User: The target is a HicB family antitoxin from Bacillota, part of a type II toxin-antitoxin system: MNYEYEADEDGRYAGSIEEIEYIVADGANLEELRANLTHHLMDYVNDYMNEYQRYFNASNTKKHAPYVLRILFEDDAESVASMLHGDAQLE

The starting nanobody, numbered sequentially along its chain, is: QVQLVESGGGVVQAGGSLRLSCAASGSSSRIYMVAWYRQAPGNVRRLVAAIKIRRGKTNYEDSVRGRFTISRDNAENTVSLQMNSLKPEDTAIYYCNVASKGYLTPFLGGSWGQGTQVTVSS

Predicted complex (target, then binder):
Amino acid sequence: MNYEYEADEDGRYAGSIEEIEYIVADGANLEELRANLTHHLMDYVNDYMNEYQRYFNASNTKKHAPYVLRILFEDDAESVASMLHGDAQLE
Amino acid sequence: QVQLVESGGGVVQAGGSLRLSCAASGSSSRIYMVAWYRQAPGNVRRLVAAIKIRRGKTNYEDSVRGRFTISRDNAENTVSLQMNSLKPEDTAIYYCNVASKGYLTPFLGGSWGQGTQVTVSS
């Protein structure tokens, strides 16, 4: 899975997951950004599975199901974080 | 806490247009994404359009793609939803919500305003 990111004027980073576009985070550096994106992704997967019928029956979240199911099989945050690859937003 | 006020709803004939506005006030927490949701009678609230505030990248539910446009008004710190080619099935209460960090829930959760009613007659 990929995430896009950009630095702001304060030297902090903001980013979002490309495959699950509703997940956003910031961080003081790229390592912190990735960790925060990982945490939010795991929370989203939990919410998705708790209301699976609702999420799978909506067109804008149905497409997330393959990624949600793949994350569901991971044992810890480090394993989930290893699946996220940064894609810097350059001109 | 961010306070959200929706406006611009009304009654319109099928094929008509409406422009909704979402105004945010309160806490100065950084807002990364704003979304419009709708709740039709007897249904759950569903996300229909979202915009990333800094770069303006948008996302739409398939049923509104090409007809609805979400945009930010930088001068007024508001987010708008332009709804064109309206259909009776677009009839719903429309809500906006934000993500300052974490994620936008596609359904229930978080704080919600009263919404703005959109009614499309055939």

Where does it sit?

Model: Its CDR3 runs along target residues Y22 to V24 and reaches the helical residues H40, D43, Y44 and Y55. CDR1 and CDR2 face an acidic patch that includes target E4, D8 and D26. All structures and binding effects here are computed, not measured, and may be mistaken.

User: The starting design is the first baseline. What does N59G+G102A+L104I do to the nanobody?

Model: It is predicted to be damaging, so the baseline stays. In CDR2, N59 hydrogen-bonds to target E21 and Y22, while in CDR3, G102 and L104 pair backbone to backbone with target V24 and Y22. The variant has no reliable placement, and any of the three substitutions could be responsible.

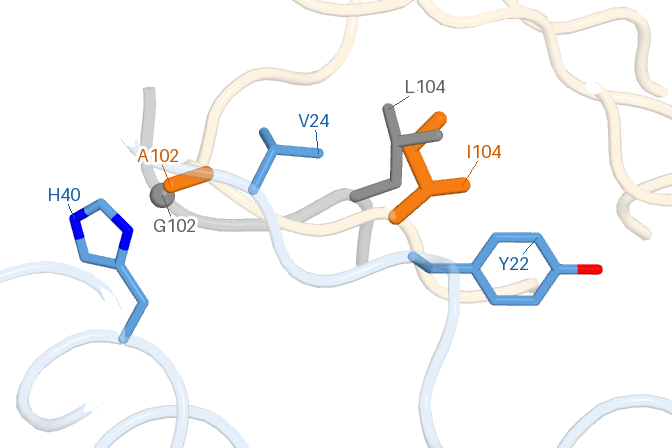
G102A and L104I near target Y22, V24 and H40, with old side chains gray, new ones orange and target residues blue. Throughout, dashed lines are the polar contacts of just the one model drawn; some don't hold up in repeat predictions, and the text doesn't count them.

User: How does R54H+P106M+F107Q fare?

Model: Predicted affinity increases, and this becomes the baseline. Binder H54 keeps a hydrogen bond to target D8 in place of a salt bridge. In CDR3, M106 lies against target R54, Y55 and A58, the patch F107 used to cover, while Q107 hydrogen-bonds to target D47. The loop may fit the helices better, though no substitution can be credited alone.

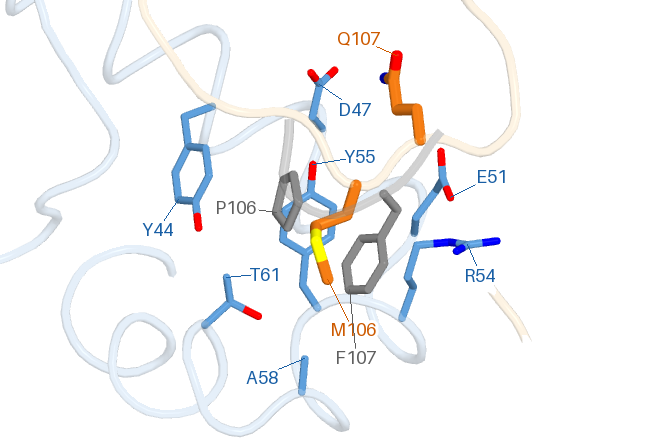
P106M and F107Q with target D47, E51, R54, Y55 and A58.

User: And A50F, in CDR2?

Model: It scores below the baseline and is dropped. Alanine only grazes target Y22, whereas phenylalanine rests on both E21 and Y22. However, binder N59 loses its packing against those same residues, and binder D62 loses a hydrogen bond to target S59. The ring seems to displace existing contacts.

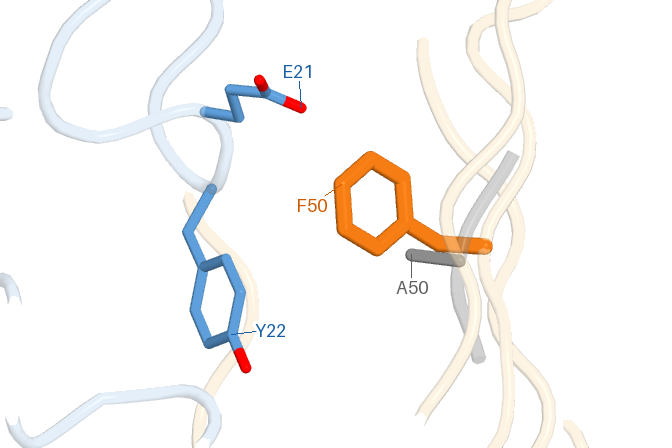
A50F beside target E21 and Y22.

User: What about K52Y+L104I+M106R?

Model: This is expected to be a much weaker binder, and no dependable pose emerges. In the baseline, binder K52 hydrogen-bonds to target S16, L104 pairs with Y22, and M106 sits against target R54. Arginine at 106 could repel that residue, but the round cannot separate this from the other changes.

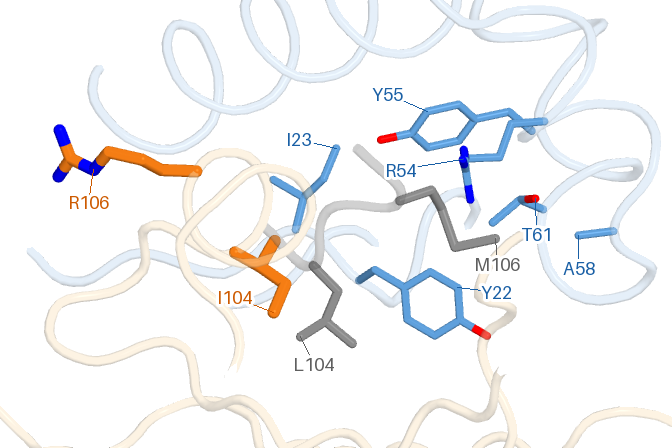
M106R and L104I, laid onto the earlier pose, near target Y22, R54 and Y55.

User: What happens with G102D alone?

Model: Predicted affinity decreases sharply, leaving no credible model of the complex. Binder G102 makes a backbone hydrogen bond with target V24. Glycine can approach closely and adopt backbone angles that other residues disfavor, so aspartate may lack room or distort the pairing.

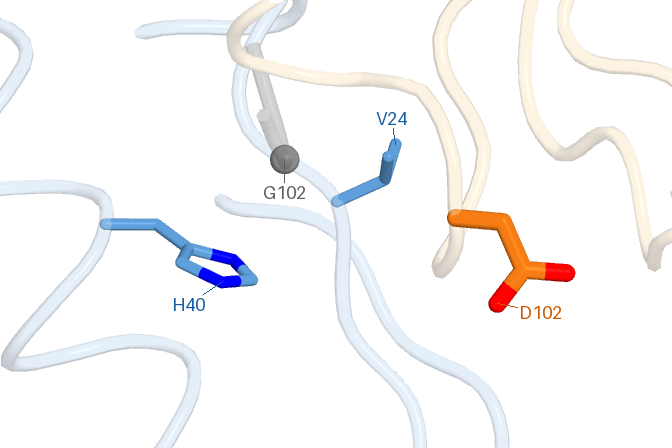
G102D, laid onto the earlier pose, near target V24 and H40.

User: How about Q107G?

Model: It is predicted to be tolerated, scoring about level, and the baseline keeps Q107. Glycine gives up the glutamine's contacts with target D47 and E51 and only brushes target R54. Binder M106 and L108 pick up packing on target T61 and E51, which may compensate. The glutamine's hydrogen bond looks dispensable.

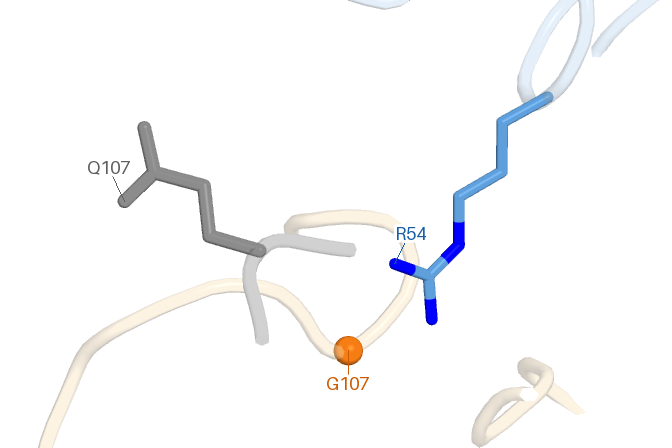
Q107G near target R54, with the old binder laid onto the new pose.

User: What is the effect of L104V?

Model: It scores far below the baseline and cannot be placed with confidence. Binder L104 both packs against target Y22 and hydrogen-bonds to its backbone. Valine is shorter and branches right next to the main chain, which may spoil that fit. The isoleucine in earlier rounds branches the same way.

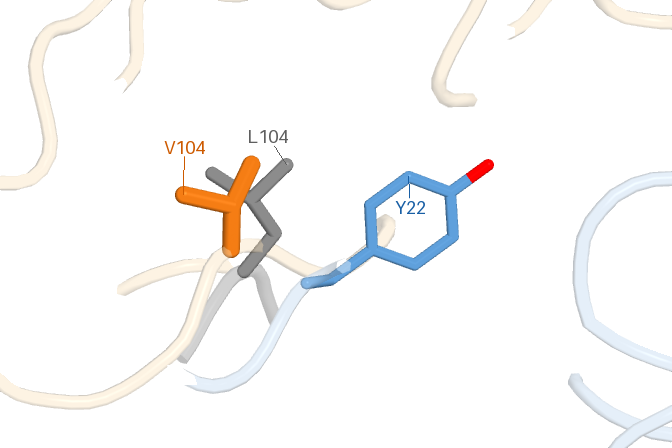
L104V beside target Y22.

User: And A50L+K52R+R55S+Y103H?

Model: The set is predicted to be severely damaging, with no settled pose. In CDR2, it removes the salt bridges from binder R55 to target E4 and E6 and alters both the S16 contact at 52 and the small residue at 50. It also replaces Y103, which lies on target I23, D43, Y44 and D47. Lost charge pairing is one possible cause among several.

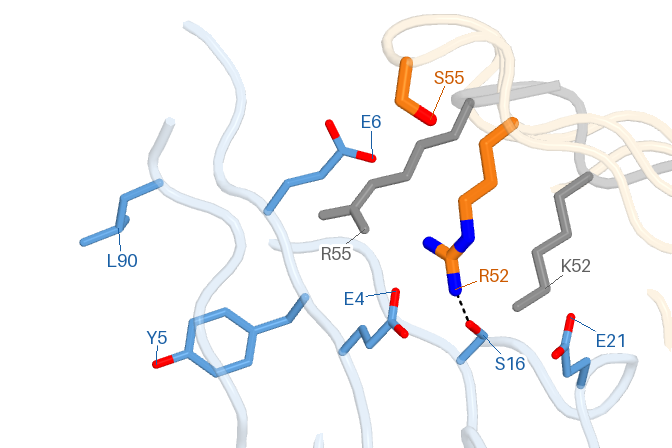
K52R and R55S with target E4, E6, S16 and E21.

User: Where does V34I+H54K+Q107L land?

Model: Far below the baseline in predicted affinity, and its position on the target is uncertain. Binder V34 has no lasting target contact, H54 bonds to target D8, and Q107 to D47. Lysine ought to suit an acidic partner, and Q107 has already looked replaceable, so the contacts do not explain the drop.

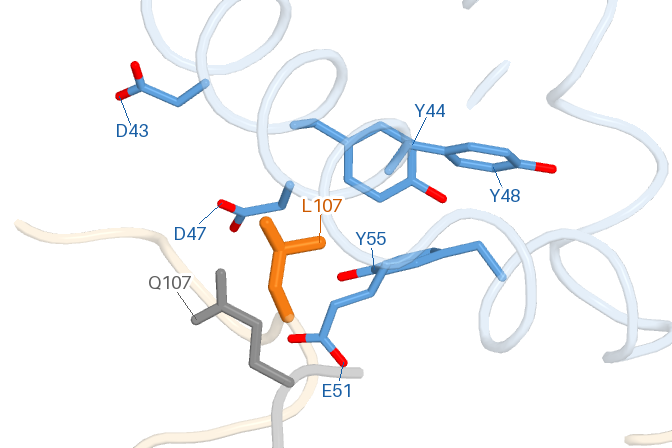
Q107L, laid onto the earlier pose, near target D47, E51 and Y55.

User: What does H54R+S100N+K101N+Y103I do?

Model: It is expected to be a much stronger binder and becomes the baseline. The pose shifts, and the restored binder R54 pairs with target E6 and the A7 backbone, where histidine met D8. In CDR3, N100 comes within light contact of target V24 to D26. N101 packs against A25 and hydrogen-bonds to H40, which lysine hardly reached. I103 gives up tyrosine's bond to D47 and rests on H40, D43 and Y44.

In CDR1, binder Y32 moves from target D26 toward E6, G15 and S16. The gain may come from this whole reseating, and it belongs to the four substitutions together.

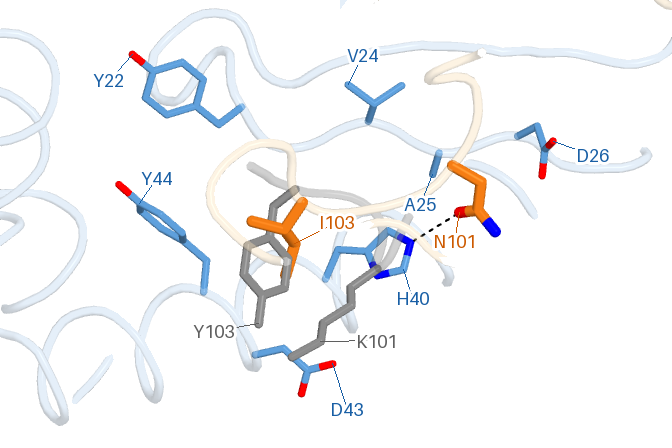
Y103I and K101N with target V24, A25, H40, D43 and Y44.

User: And A99I, at the start of CDR3?

Model: It is predicted to be advantageous and is carried forward. Alanine scarcely reaches target V24, while isoleucine packs against it, taking over a contact that binder L104 loses. Framework E61 also gains a hydrogen bond to target Y22. Better hydrophobic cover of the valine is a plausible reason for the gain.

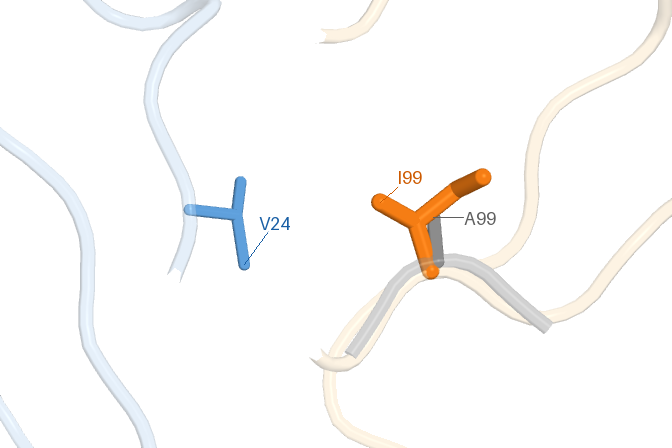
A99I beside target V24.

User: How does Y32L+N101L+G102N+L104F compare?

Model: Predicted affinity decreases steeply, and no trustworthy pose remains. Binder Y32 spans target E6, A14 to S16 and V24, while N101, G102 and L104 hold CDR3 against H40, V24 and Y22. Leucine cannot make the side-chain hydrogen bonds of Y32 or N101, and positions 102 and 104 have each proved sensitive alone.

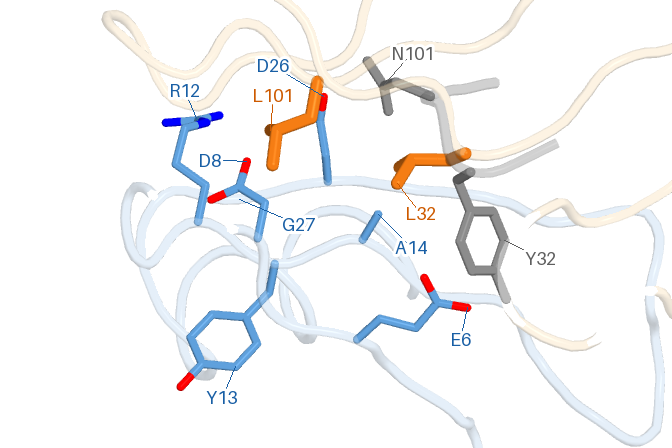
Y32L and N101L, laid onto the earlier pose, near target E6, A14 and D26.

User: What about N101G by itself?

Model: It scores far below the baseline, with no well-defined placement. Glycine removes the side chain that meets target A25 and H40. It also puts two glycines in a row, which may loosen CDR3. Either effect could explain why asparagine is preferred.

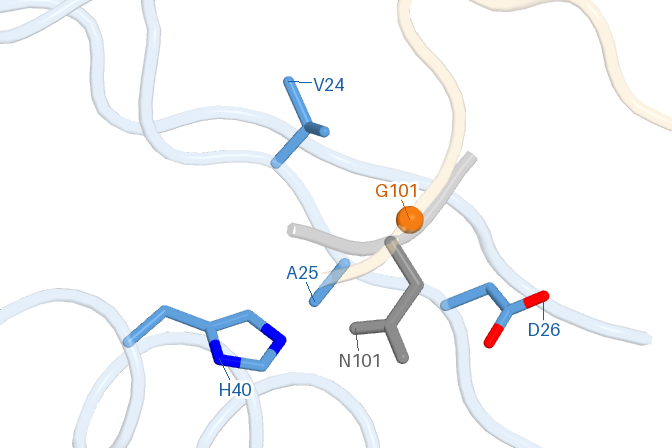
N101G near target V24, A25, D26 and H40.

User: And A50W?

Model: Predicted affinity increases, making this the new baseline. Alanine has no persistent contact here, while tryptophan lies against target E21. Binder K52 gains a salt bridge to E21, and binder E61 a hydrogen bond to target N60. Phenylalanine at 50 scored lower, but on an earlier baseline, so either the shifted pose or the different ring could account for the contrast.

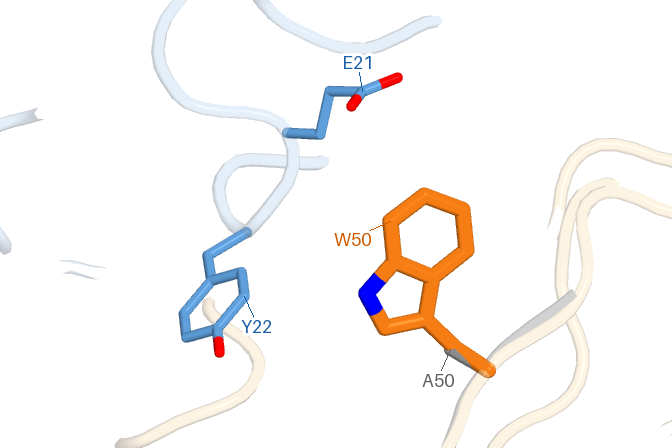
A50W beside target E21 and Y22.

User: What comes of V34T+R55T+I99A+N101F?

Model: The combination is predicted to be highly damaging. Position 34 stays away from the target, binder T55 loses the salt bridge to target E4, and A99 loses most of the hold on V24. The pose shifts, with F101 leaving A25 and H40 for the region around E6, D8 and A14. That new packing apparently fails to offset the losses.

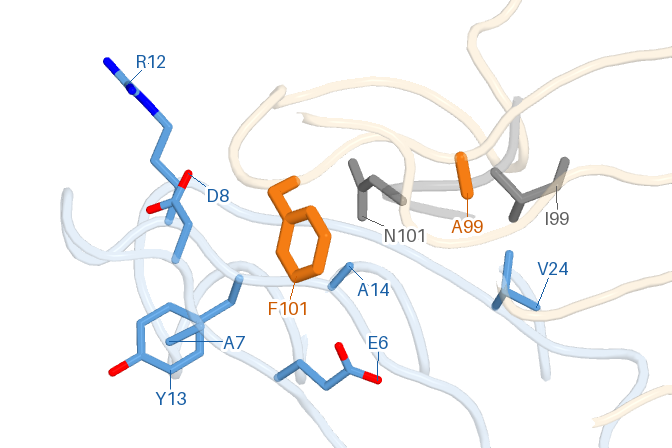
N101F and I99A near target E6, D8, A14 and V24, with the old binder laid onto the new pose.

User: How about R54V+K57R+N101K+G102F?

Model: This is expected to be a far weaker binder. In a shifted pose, binder V54 touches target E4 and A14 but loses the bond to A7, and R57 pairs with E4 where lysine paired with E21. K101 only skims H40, and F102 no longer bonds to V24. Losing those two CDR3 anchors probably contributes.

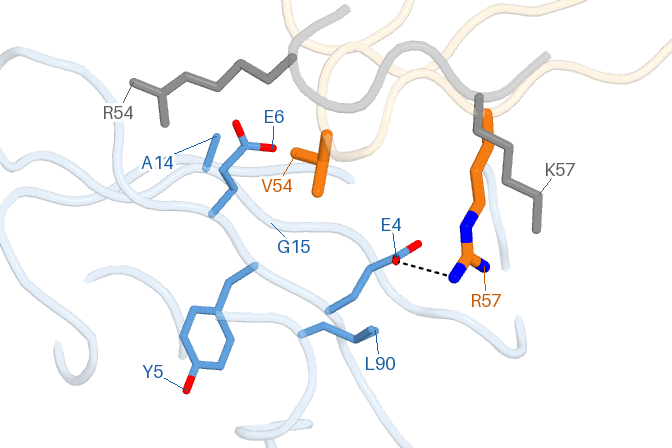
R54V and K57R near target E4, E6 and A14, with the old binder laid onto the new pose.

User: And R54K+N101K+G102S?

Model: It scores well below the baseline, a large drop with no reliable pose. Lysine keeps the charge at binder position 54, though it may not reproduce arginine's contacts with target E6 and A7. The H40 bond from N101 and the V24 pairing at G102 are also at stake. Even serine may be too large at 102, but it is not tested alone.

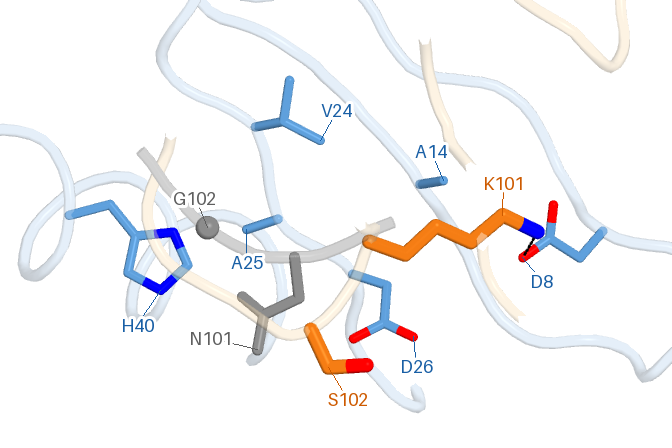
N101K and G102S near target V24, A25 and H40.

User: What does G102K+T105S+M106E give?

Model: Predicted affinity decreases greatly, and the complex cannot be modelled convincingly. Besides replacing the glycine opposite target V24, it trims binder T105, which packs on Y22 and Y55 and hydrogen-bonds to the latter. M106 now lies against target D43 and D47, so glutamate there could be repelled.

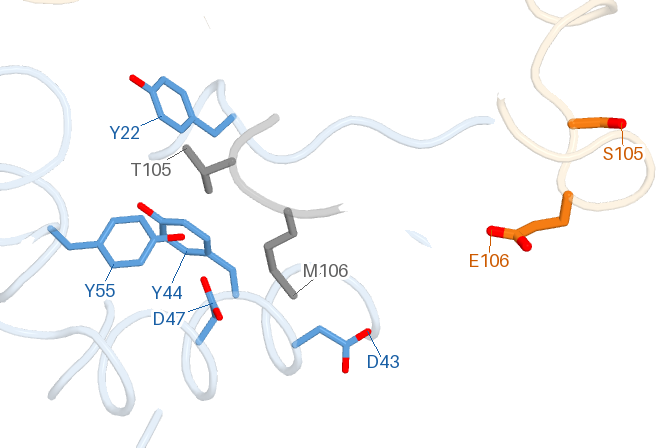
T105S and M106E, laid onto the earlier pose, near target Y22, D43, D47 and Y55.

User: And Y32R+K52R+N100G+I103F?

Model: It is predicted to be strongly damaging. Binder R32 forms salt bridges with target D8 and D26 but abandons tyrosine's contacts with E4, E6, G15 and S16. R52 keeps the E4 salt bridge and loses the one to E21. G100 drops the backbone bond that N100 makes to D26, and F103 trades H40 for I23 and D47. The new charge pairs seem unable to replace the lost fit.

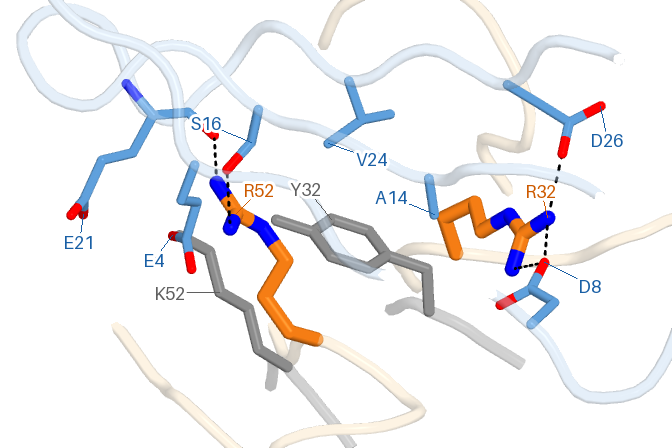
Y32R and K52R with target E4, D8, S16, E21 and D26.

User: Which design is best overall?

Model: The baseline reached with A50W, which is expected to be a much stronger binder than the start and has a confidently predicted interface. It carries A50W+A99I+S100N+K101N+Y103I+P106M+F107Q, with position 54 back to arginine.

Its sequence is: QVQLVESGGGVVQAGGSLRLSCAASGSSSRIYMVAWYRQAPGNVRRLVAWIKIRRGKTNYEDSVRGRFTISRDNAENTVSLQMNSLKPEDTAIYYCNVINNGILTMQLGGSWGQGTQVTVSS

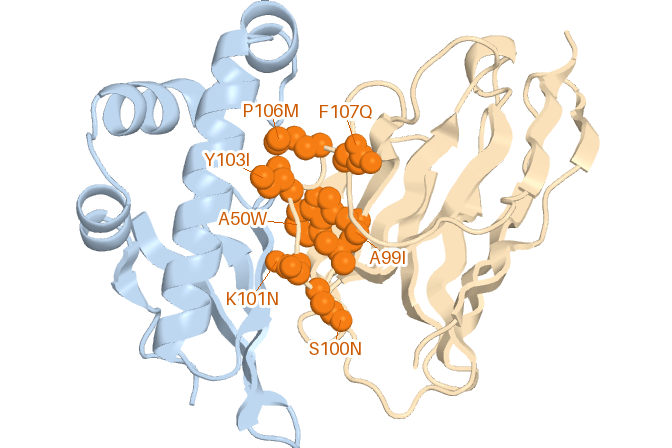
The final complex, with the target pale blue, the binder pale orange and side chains that differ from the start as orange spheres.

User: What does this target want from a binder?

Model: The predictions favor a CDR3 that pairs with the backbone of target Y22, V24 and D26, through binder L104, G102 and N100. Glycine at 102, leucine at 104 and an asparagine at 101 that reaches target H40 have the clearest support, since a single substitution at each brings a large predicted loss.

Around that core, they favor hydrophobic isoleucine at 99 over target V24 and, on the shifted pose, tryptophan at 50 against E21. Binder I103, T105 and M106 cover the helices, Y32 lies across the strands, and the basic K52, R54, R55 and K57 meet target E4, E6 and E21. These are supported by contacts and grouped substitutions only. Position 107 looks permissive, at least toward glycine.

The predictions argue against adding a side chain at 102, branching near the backbone at 104 and removing the side chain at 101. More tentatively, they disfavor an acidic residue facing target D43 and D47, and giving up close packing or backbone pairing for extra salt bridges.